A lone tryptophan sits on a β-strand of the target, a dodecin domain-containing protein, near a helix bearing both charged and hydrophobic side chains. The binder was an antibody Fv, numbered here sequentially along each chain. All structures and binding effects described were computed, and none was measured.

Target sequence: MTVAKVTEITAESTESFEDAIRQGIERASETLHGIRGAWVKEQKVRVESGKITSYRVDLKVTFVLD

Starting Fv: VH: QVQLQESGPGLVKPSETLSLTCTVSGGSIIEFLIQWGWIRQPPGKGLEWIGSIFGKSLTYYNPSLKSRVTISVDTSKNQFSLKMNSMTAADTAVYYCARAISPIVGGMIFLDDIRFDYWGQGTLVTVSS VL: QSALTQPPSVSGAPGQRVAISCTGSSANIGAFGFVHWYQQLPRTAPKLLIYGNDERPSGVPDRFSGSQSGTSASLVITGLQPEDEADYFCQSYDIGLRAPVFGTGTKVTVL

The predicted pose of the binder on its target:
């Protein structure tokens, strides 16, 4: 019997949303084993003096409980 | 265009460790939705996925091989590697490195349902005394 | 027994149509449905031919097409050419084996 769990994480990057997603998944894998995928829940930017200074993603990460 | 080249010994003694390296050119080894995988093919037979790596450290292994396989990335050399312990005659095969794509379906990124869009030439590894 | 079964061989004359079946189960093709196909010319590495059931990578001729229904998939080659003589493998993810799995392979012979 296979059971999966979903948890939310937040990740940021100064480069792009894609980089934030990749780093977020990789960082989550340090404590969550068996990651099968991720759903992008939200994308946000931080703006200072008219410029985007960071890209933030909220992810729902799916992983297997065994 | 991305190109992959396997390197390593063509002959390994039984019980010893296979060590292969794949050099990636024409693209970065760290890239969005990209994994790097190893697939083998015994002579005259079909294909078997060994494992893949996402980013620098998130590895996926064929459960039938997991106890003796390690895949790693060296970003400074734009390379990824396979180590496989306890080799036997049954492990004689052509070993391919490949680039894998993680699909997005309905807004979800899948890290397990991957496809292999670029392959190395393959290197024959014979396990014999 | 292999998780994805293909006929060992099929043949056709130049210009004809051949079809290659890939038979899976509810644990693989039937679970999430994406089937990929690879062409392996003699003594070469496999090459991605069809992905996501029916998508062709750039540079693959439109005489190659794929489809998926239920727990099975099919690769169709129309206008068969001598250079299509190769081994063809399907691939899907299997949730029970927790691995990408490849089909048993089909040799296409051009008569």
């Amino acid at each position: 019997m296979t059971v999966a769990k979903v948890t939310e994480i937040t990740a940021e990057s100064t480069e792009s949303f894609e980089d934030a997603i990749r780093q977020g998944i990789e960082r989550a894998s340090e404590t969550l084993h068996g990651i099968r995928g991720a759903w992008v829940k939200e994308q946000k930017v931080r703006v200072e003096s008219g410029k985007i200074t960071s890209y933030r993603v909220d992810l729902k990460v799916t992983f297997v409980l065994d | 265009q991305v190109q992959l080249q396997e390197s390593g010994p063509g002959l390994v003694k039984p019980s010893e460790t296979l060590s292969l390296t794949c050099t990636v050119s024409g693209g970065s080894i760290i890239e969005f939705l990209i994994q790097w995988g190893w697939i083998r093919q015994p002579p005259g037979k079909g294909l078997e996925w060994i494992g893949s790596i996402f980013g620098k450290s998130l590895t996926y292994y064929n459960p039938s091989l997991k106890s003796r396989v390690t895949i790693s990335v060296d970003t400074s050399k734009n390379q990824f590697s396979l180590k496989m312990n306890s080799m036997t005659a049954a492990d004689t095969a052509v070993y391919y490195c490949a680039r894998a794509i993680s699909p997005i379906v309905g807004g979800m990124i899948f890290l397990d349902d991957i496809r292999f869009d670029y392959w190395g030439q393959g290197t024959l590894v014979t396990v014999s005394s | 027994q292999s998780a994805l079964t293909q006929p060992p061989s099929v043949s056709g004359a130049p210009g004809q149509r051949v079809a290659i079946s890939c038979t899976g189960s509810s644990a693989n093709i039937g679970a999430f449905g994406f089937v990929h196909w690879y062409q392996q010319l003699p003594r070469t590495a496999p090459k991605l031919l069809i992905y996501g059931n029916d998508e062709r990578p750039s540079g693959v001729p439109d005489r190659f097409s794929g489809s998926q229904s239920g727990t099975s998939a099919s690769l169709v080659i129309t206008g068969l050419q001598p250079e299509d003589e190769a081994d063809y493998f399907c691939q899907s993810y299997d949730i029970g084996l927790r691995a990408p799995v490849f089909g048993t392979g089909t040799k296409v012979t051009v008569l």

## Step 1: Two polar substitutions

Heavy-chain S57N+I109T altered CDR-H2 and CDR-H3 of the starting design, which had no reliable pose from which to read contacts. With these edits, the hold on the target was predicted to loosen. The variant also lacked a dependable pose, leaving the loss unexplained, and the start remained the best design so far.

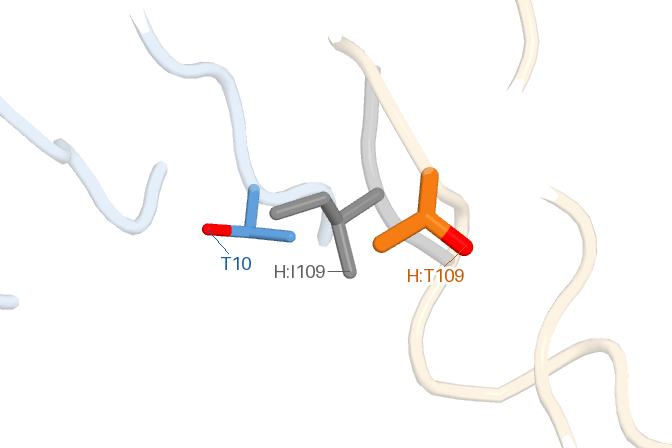
Heavy-chain I109T and target T10, with the old binder overlaid on the new pose (old side chain gray, new orange, target blue). Throughout, dashed lines are the polar contacts of just the one model drawn; a bond that most other predictions lack is treated as absent in the text.

## Step 2: Three heavy-chain loops

Heavy-chain F32G+K56R+G107N replaced three residues with no assignable contacts. The set was a predicted gain for binding and was kept.

A defined pose emerged. Heavy-chain G32 grazed target E18, D19 and R22. Heavy-chain R56 formed a salt bridge and a backbone hydrogen bond with target E26, despite lying near the positive target R22. Heavy-chain N107 paired backbones with target V40 and made a further hydrogen bond to that backbone. Anchoring both helix and strand probably helped, though no edit could be credited alone.

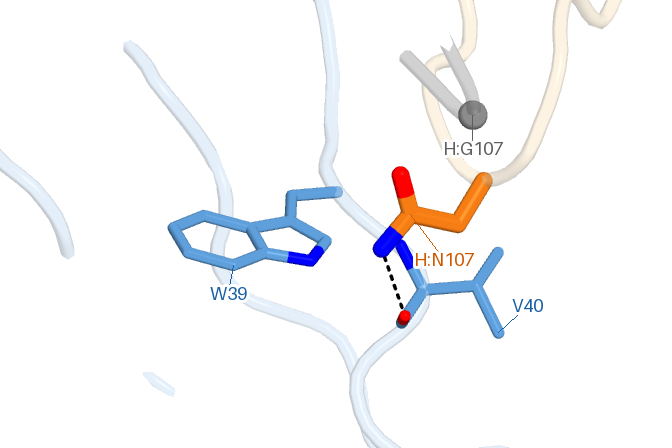
Heavy-chain G107N beside target W39 and V40.

## Step 3: Glycine and tryptophan

Heavy-chain R56G+L111W replaced the partner of target E26 and a leucine that lay against target I25, R36 and G37, pairing backbones with R36. The computed verdict was a large loss, and the pose became uncertain. Glycine cannot form a salt bridge, and tryptophan may have fitted the leucine's site poorly.

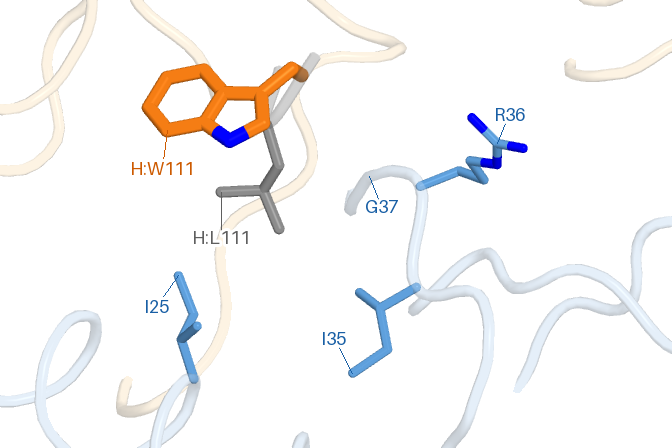
Heavy-chain L111W among target I25, I35, R36 and G37.

## Step 4: CDR-H1 and CDR-H3

Heavy-chain E31T+G32Q+N107I+M108E changed two residues that brushed the target helix, the asparagine bonded to target V40, and a methionine resting on target W39. Predicted affinity fell far below that of the best design so far, with no trustworthy pose. One plausible cost was putting a charge where flexible, nonpolar methionine had covered the tryptophan ring.

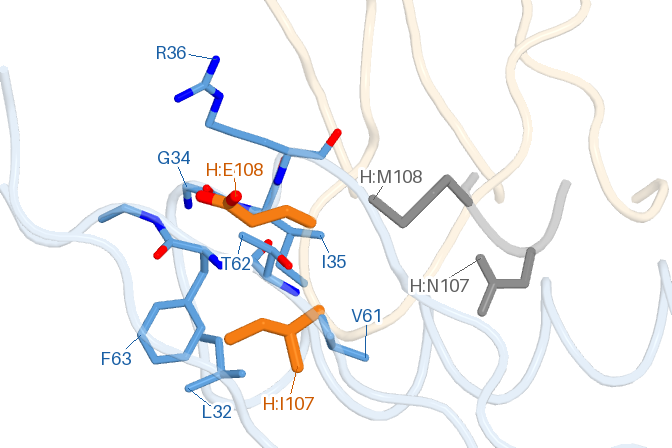
Heavy-chain N107I+M108E overlaid on the earlier pose, with target residues including I35, R36, T62 and F63.

## Step 5: Neighbors in CDR-H1

Heavy-chain I30V+E31K changed an isoleucine packed against target R22 and a glutamate that only skimmed it. With both present, the modelled hold tightened, and they were carried forward.

Heavy-chain V30 kept the packing, while K31 lightly touched target D19 and R22. Lysine might have suited the acidic D19, but no salt bridge appeared and the contacts did not explain the gain.

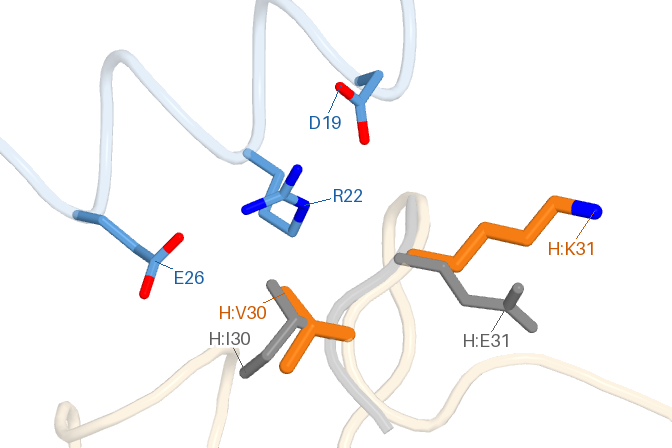
Heavy-chain I30V+E31K near target D19, R22 and E26.

## Step 6: Edits on both chains

Heavy-chain S28P+S57R+F110Y came with light-chain R98E. Heavy-chain S28 had no stable contact, S57 grazed target E26, and F110 grazed target R36. Light-chain R98 held its positive charge near that same target arginine. The combination was a computed gain and became the best design so far.

The pose shifted, but the edited heavy-chain positions remained peripheral. Light-chain E98 only brushed target R36, so relief of repulsion was a likelier contributor than a new ion pair.

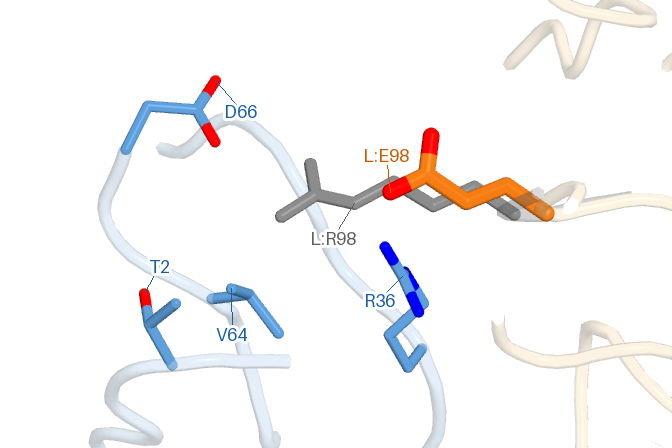
Light-chain R98E with target T2, R36, V64 and D66.

## Step 7: Along the strand

Heavy-chain N107E+I109V+L111Y came with light-chain Y93P, at a position without steady contact. The three heavy-chain residues had paired backbones with target V40, A38 and R36, respectively. Heavy-chain I109 also packed against target I21 and V40, and L111 against target I25, R36 and G37.

The predicted verdict was a large loss, and no clear pose survived. CDR-H3 had lain like an added β-strand, and changing these side chains together may have unseated it.

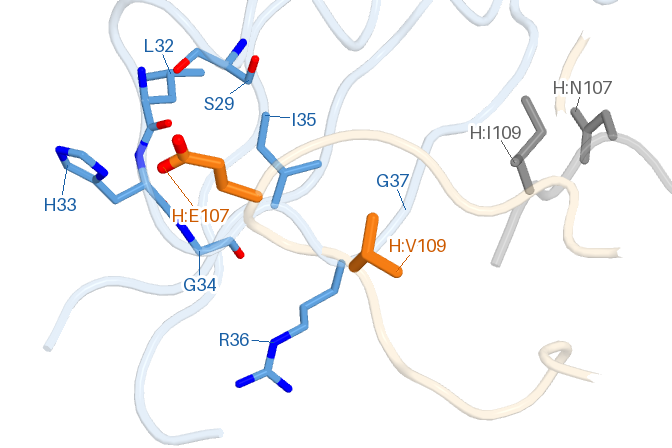
Heavy-chain N107E+I109V overlaid on the earlier pose, with target residues including S29, I35, R36 and G37.

## Step 8: Exchanging aromatics

Heavy-chain F54M+N107F came with light-chain Y93L, again away from any steady contact. Heavy-chain F54 had covered target R22 and I25, and N107 had paired with target V40. Modelled affinity dropped below that of the best design so far.

In a shifted pose, heavy-chain M54 kept both contacts, and F107 kept its pairing while adding packing on target W39. Heavy-chain G32 and L33 also gained contacts with target R22. These additions did not account for the loss.

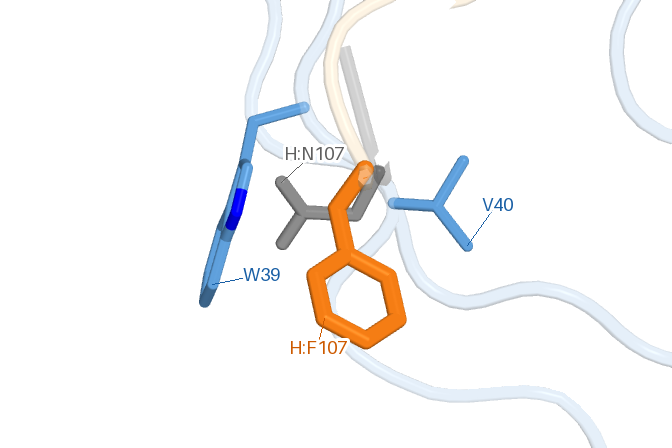
Heavy-chain N107F beside target W39 and V40.

## Step 9: Two hydroxyl groups

Heavy-chain G55S+L111Y changed a glycine skimming target R22 and E26, and the leucine seated against target I25, R36 and G37. Given these edits, the hold was expected to loosen greatly, and the pose was unresolved. Tyrosine may have been too bulky for the leucine's site, or serine may have strained a turn that needed glycine.

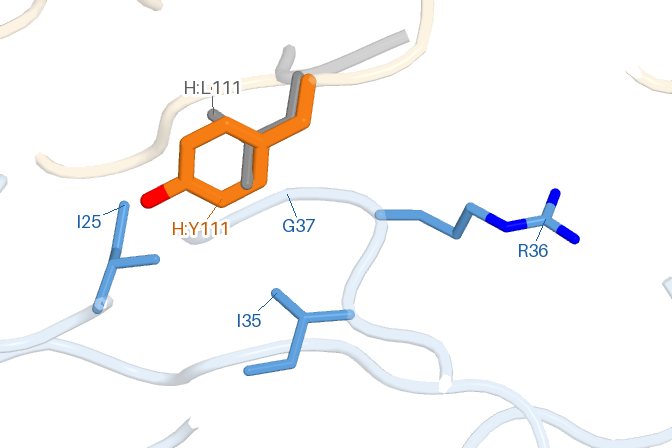
Heavy-chain L111Y overlaid on the earlier pose, with target I25, I35, R36 and G37.

## Step 10: The third loops

Heavy-chain I104R+R115Y and light-chain Y93S replaced residues with no lasting target contact. Together they were a predicted gain for binding and were adopted.

The pose moved, and heavy-chain R104 packed on target V40 and hydrogen-bonded to target Q43. Heavy-chain N107 also gained packing on target V40. Arginine's long stem and polar tip suited this mixed surface and probably contributed, although the other two edits, still out of contact, could have acted indirectly.

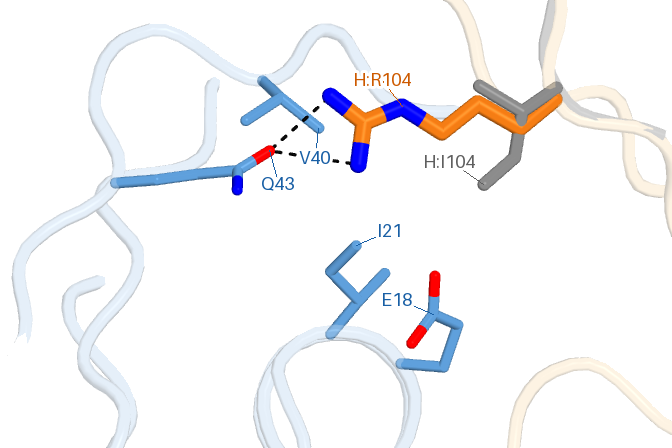
Heavy-chain I104R with target E18, I21, V40 and Q43.

## Step 11: Conservative substitutions

Heavy-chain L33F+F54Y+I109V changed three packing residues. The leucine had met target E18 and I21, the phenylalanine target R22, I25 and E26, and the isoleucine target I21, A38 and V40. The computed verdict was a large loss.

Heavy-chain F33 kept its partners, but Y54 lost target E26 and V109 retained only its backbone pairing. Heavy-chain M108 gained target A38, while N107 lost its additional hydrogen bond to target V40. Valine, one carbon shorter than isoleucine, probably underfilled the space between helix and strand.

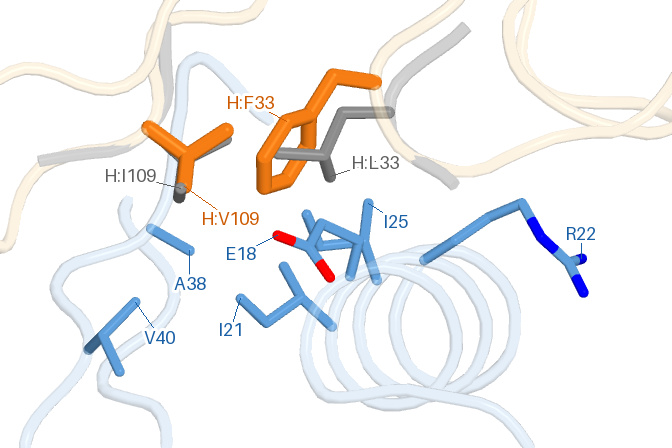
Heavy-chain I109V+L33F with target E18, I21, R22, I25, A38 and V40.

## Step 12: Across the heavy chain

Heavy-chain K31H+L33P+R57L+N107I replaced two basic residues that grazed the target helix, the leucine on target E18 and I21, and the asparagine that packed on target W39 and V40 and bonded to the latter. Predicted affinity fell steeply, without a reliable pose. Proline may have distorted CDR-H1, and isoleucine lacks asparagine's hydrogen-bonding side chain.

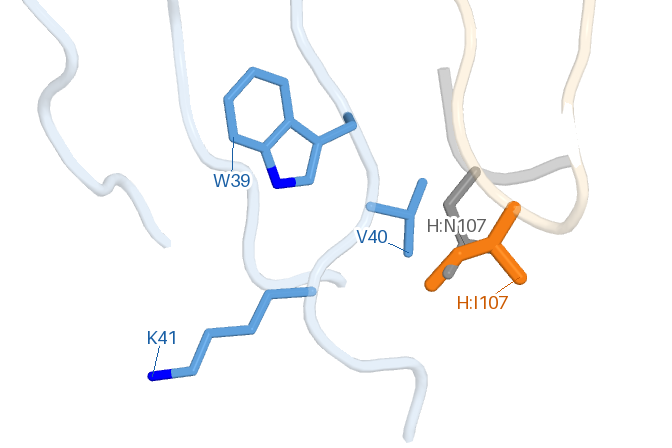
Heavy-chain N107I near target W39, V40 and K41.

## Step 13: Adjacent tryptophans

Heavy-chain Y110W+L111W enlarged a tyrosine that brushed target R36 and the leucine against target I25, R36 and G37. With both rings present, the modelled hold weakened greatly.

Heavy-chain W110 packed on target R36, G37 and T62, and W111 reached target I21 and A38. Heavy-chain M108 gained target A38, and light-chain E98 formed a salt bridge with target R36. However, heavy-chain I109 lost its packing on target A38 and V40, and L58 left target S29. The rings apparently won contacts by displacing better-fitting neighbors.

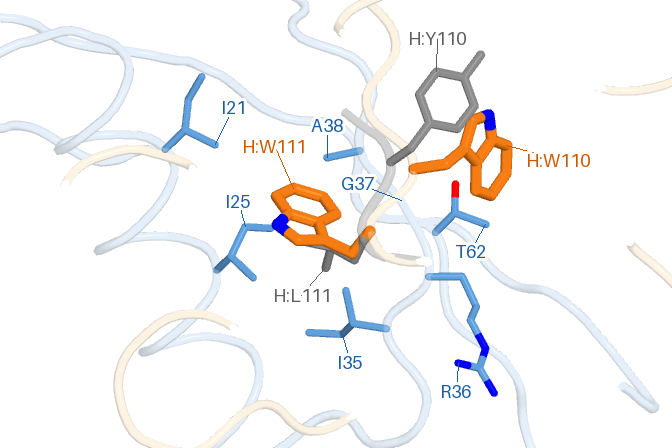
Heavy-chain L111W+Y110W with target residues including I21, I25, R36, G37, A38 and T62.

## Step 14: CDR-H3 and CDR-L3

Heavy-chain R104N+I109M+Y110W came with light-chain I95N, which replaced a residue without steady contact. The heavy-chain arginine had engaged target V40 and Q43, the isoleucine target I21, A38 and V40, and the tyrosine, faintly, target R36. The set was a large predicted loss and left no credible pose. Asparagine lacks arginine's reach, and unbranched methionine may have fitted less snugly than isoleucine.

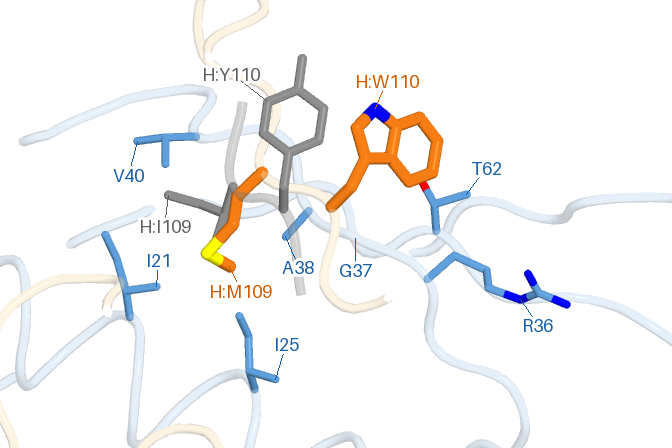
Heavy-chain I109M+Y110W with target residues including I21, R36, A38, V40 and T62.

## Step 15: Smaller side chains

Heavy-chain V30A+F54L+Y60F trimmed the valine on target R22, the ring over target R22, I25 and E26, and a tyrosine hydrogen-bonded to the backbone of target I35. The modelled verdict was a large loss.

Heavy-chain A30 and F60 hardly reached their partners, and L54 packed only on target R22. Thinner coverage of the helix and removal of the tyrosine hydroxyl offered a likely explanation.

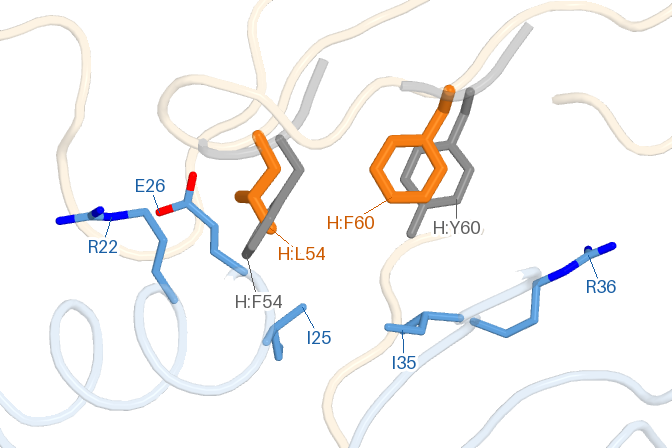
Heavy-chain F54L+Y60F with target R22, I25, E26, I35 and R36.

## Step 16: Outside the contact surface

Heavy-chain Q35Y and light-chain I95E changed residues that did not consistently touch the target. Expected affinity dropped far below that of the best design so far, and the pose became doubtful. Contacts gave no explanation, though the old residues may have supported the binding loops.

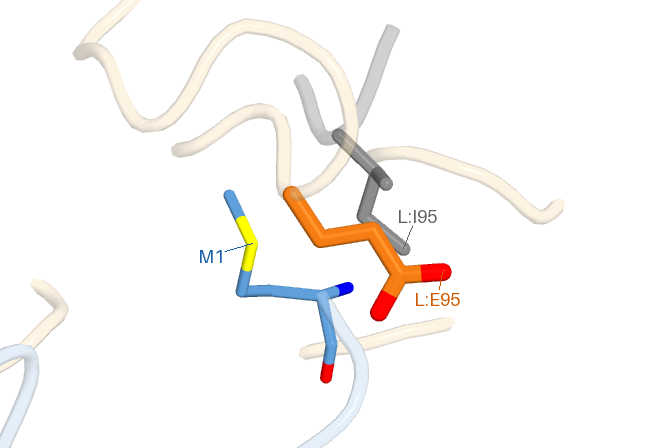
Light-chain I95E overlaid on the earlier pose, with target M1.

## Step 17: Tryptophans and a valine

Heavy-chain V30W+F54W+N107V+D112W replaced two residues packed on the target helix, the asparagine at target W39 and V40, and an aspartate grazing target R36. With these edits, the predicted hold loosened sharply.

Heavy-chain W30 and W112 made only glancing contact, W54 lost target E26, and V107 lost target W39 and the additional hydrogen bond. Heavy-chain G32 lost its bond to target D19, and I109 its packing on target A38. Bulk probably disturbed the fit, outweighing several favorable changes: heavy-chain R57 reached target S29, R56 escaped target R22, and light-chain E98 formed a salt bridge with target R36.

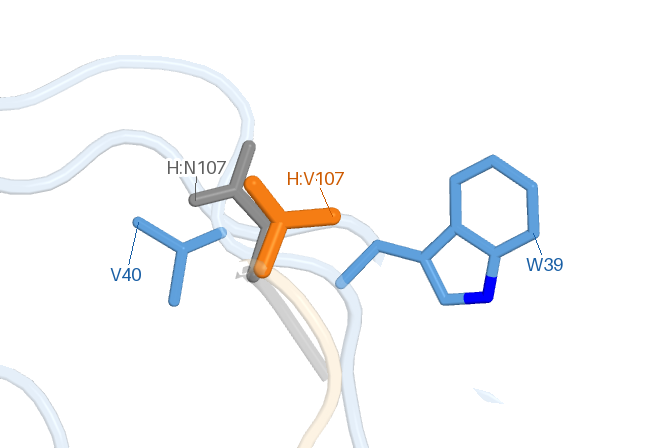
Heavy-chain N107V beside target W39 and V40.

## Step 18: Aspartate and alanine

Heavy-chain G32D+Y110A changed a glycine with a backbone hydrogen bond to target D19 and the tyrosine skimming target R36. The pair was a large computed loss, with no dependable pose. Aspartate may have been crowded, or repelled by target E18 and D19, although the missing ring could also have mattered.

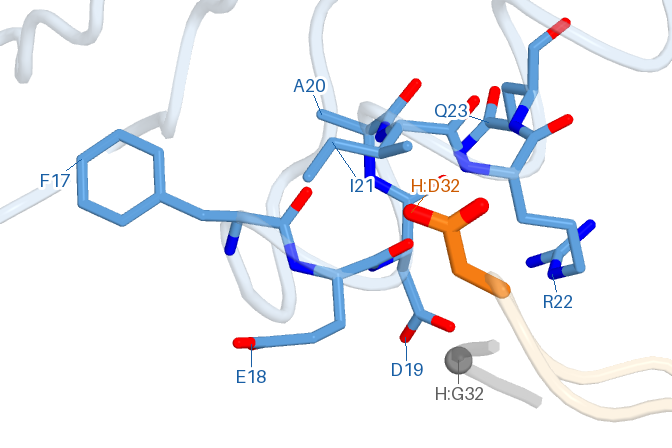
Heavy-chain G32D overlaid on the earlier pose, with target residues including E18, D19, I21 and R22.

## What the target wanted

The best design overall came from step 10. It carried heavy-chain S28P+I30V+E31K+F32G+K56R+S57R+I104R+G107N+F110Y+R115Y and light-chain Y93S+R98E. It was predicted to bind far better than the start, with moderate confidence in its interface.

Final Fv: VH: QVQLQESGPGLVKPSETLSLTCTVSGGPIVKGLIQWGWIRQPPGKGLEWIGSIFGRRLTYYNPSLKSRVTISVDTSKNQFSLKMNSMTAADTAVYYCARAISPRVGNMIYLDDIYFDYWGQGTLVTVSS VL: QSALTQPPSVSGAPGQRVAISCTGSSANIGAFGFVHWYQQLPRTAPKLLIYGNDERPSGVPDRFSGSQSGTSASLVITGLQPEDEADYFCQSSDIGLEAPVFGTGTKVTVL

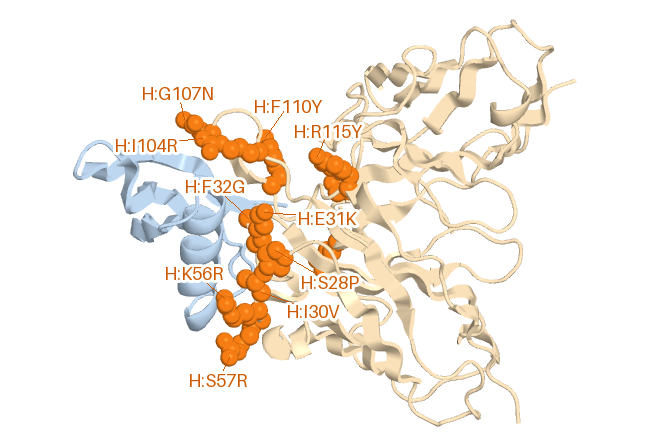
The final complex, with the target pale blue, the binder pale orange and side chains differing from the start as orange spheres.

The predictions favored a CDR-H3 lying along the target strand, with heavy-chain N107, I109 and L111 pairing backbones with target V40, A38 and R36. The preferred heavy-chain side chains were a small amide at 107, branched aliphatics at 109 and 111, flexible methionine at 108 against target W39, and a long arginine at 104 reaching target Q43.

Against the helix, they favored heavy-chain glycine at 32, modest hydrophobics at 30, 33 and 58, phenylalanine at 54, and arginine at 56 for target E26. The heavy-chain Y60 hydroxyl suited the backbone of target I35.

Every edit came in company, so these preferences remained inferences. The predictions argued against aromatics at heavy-chain 111, side chains larger than glycine at heavy-chain 32, trimming well-seated residues, and positive charge beside target R36. Extra contacts bought with bulk did not make up for disturbing the existing fit.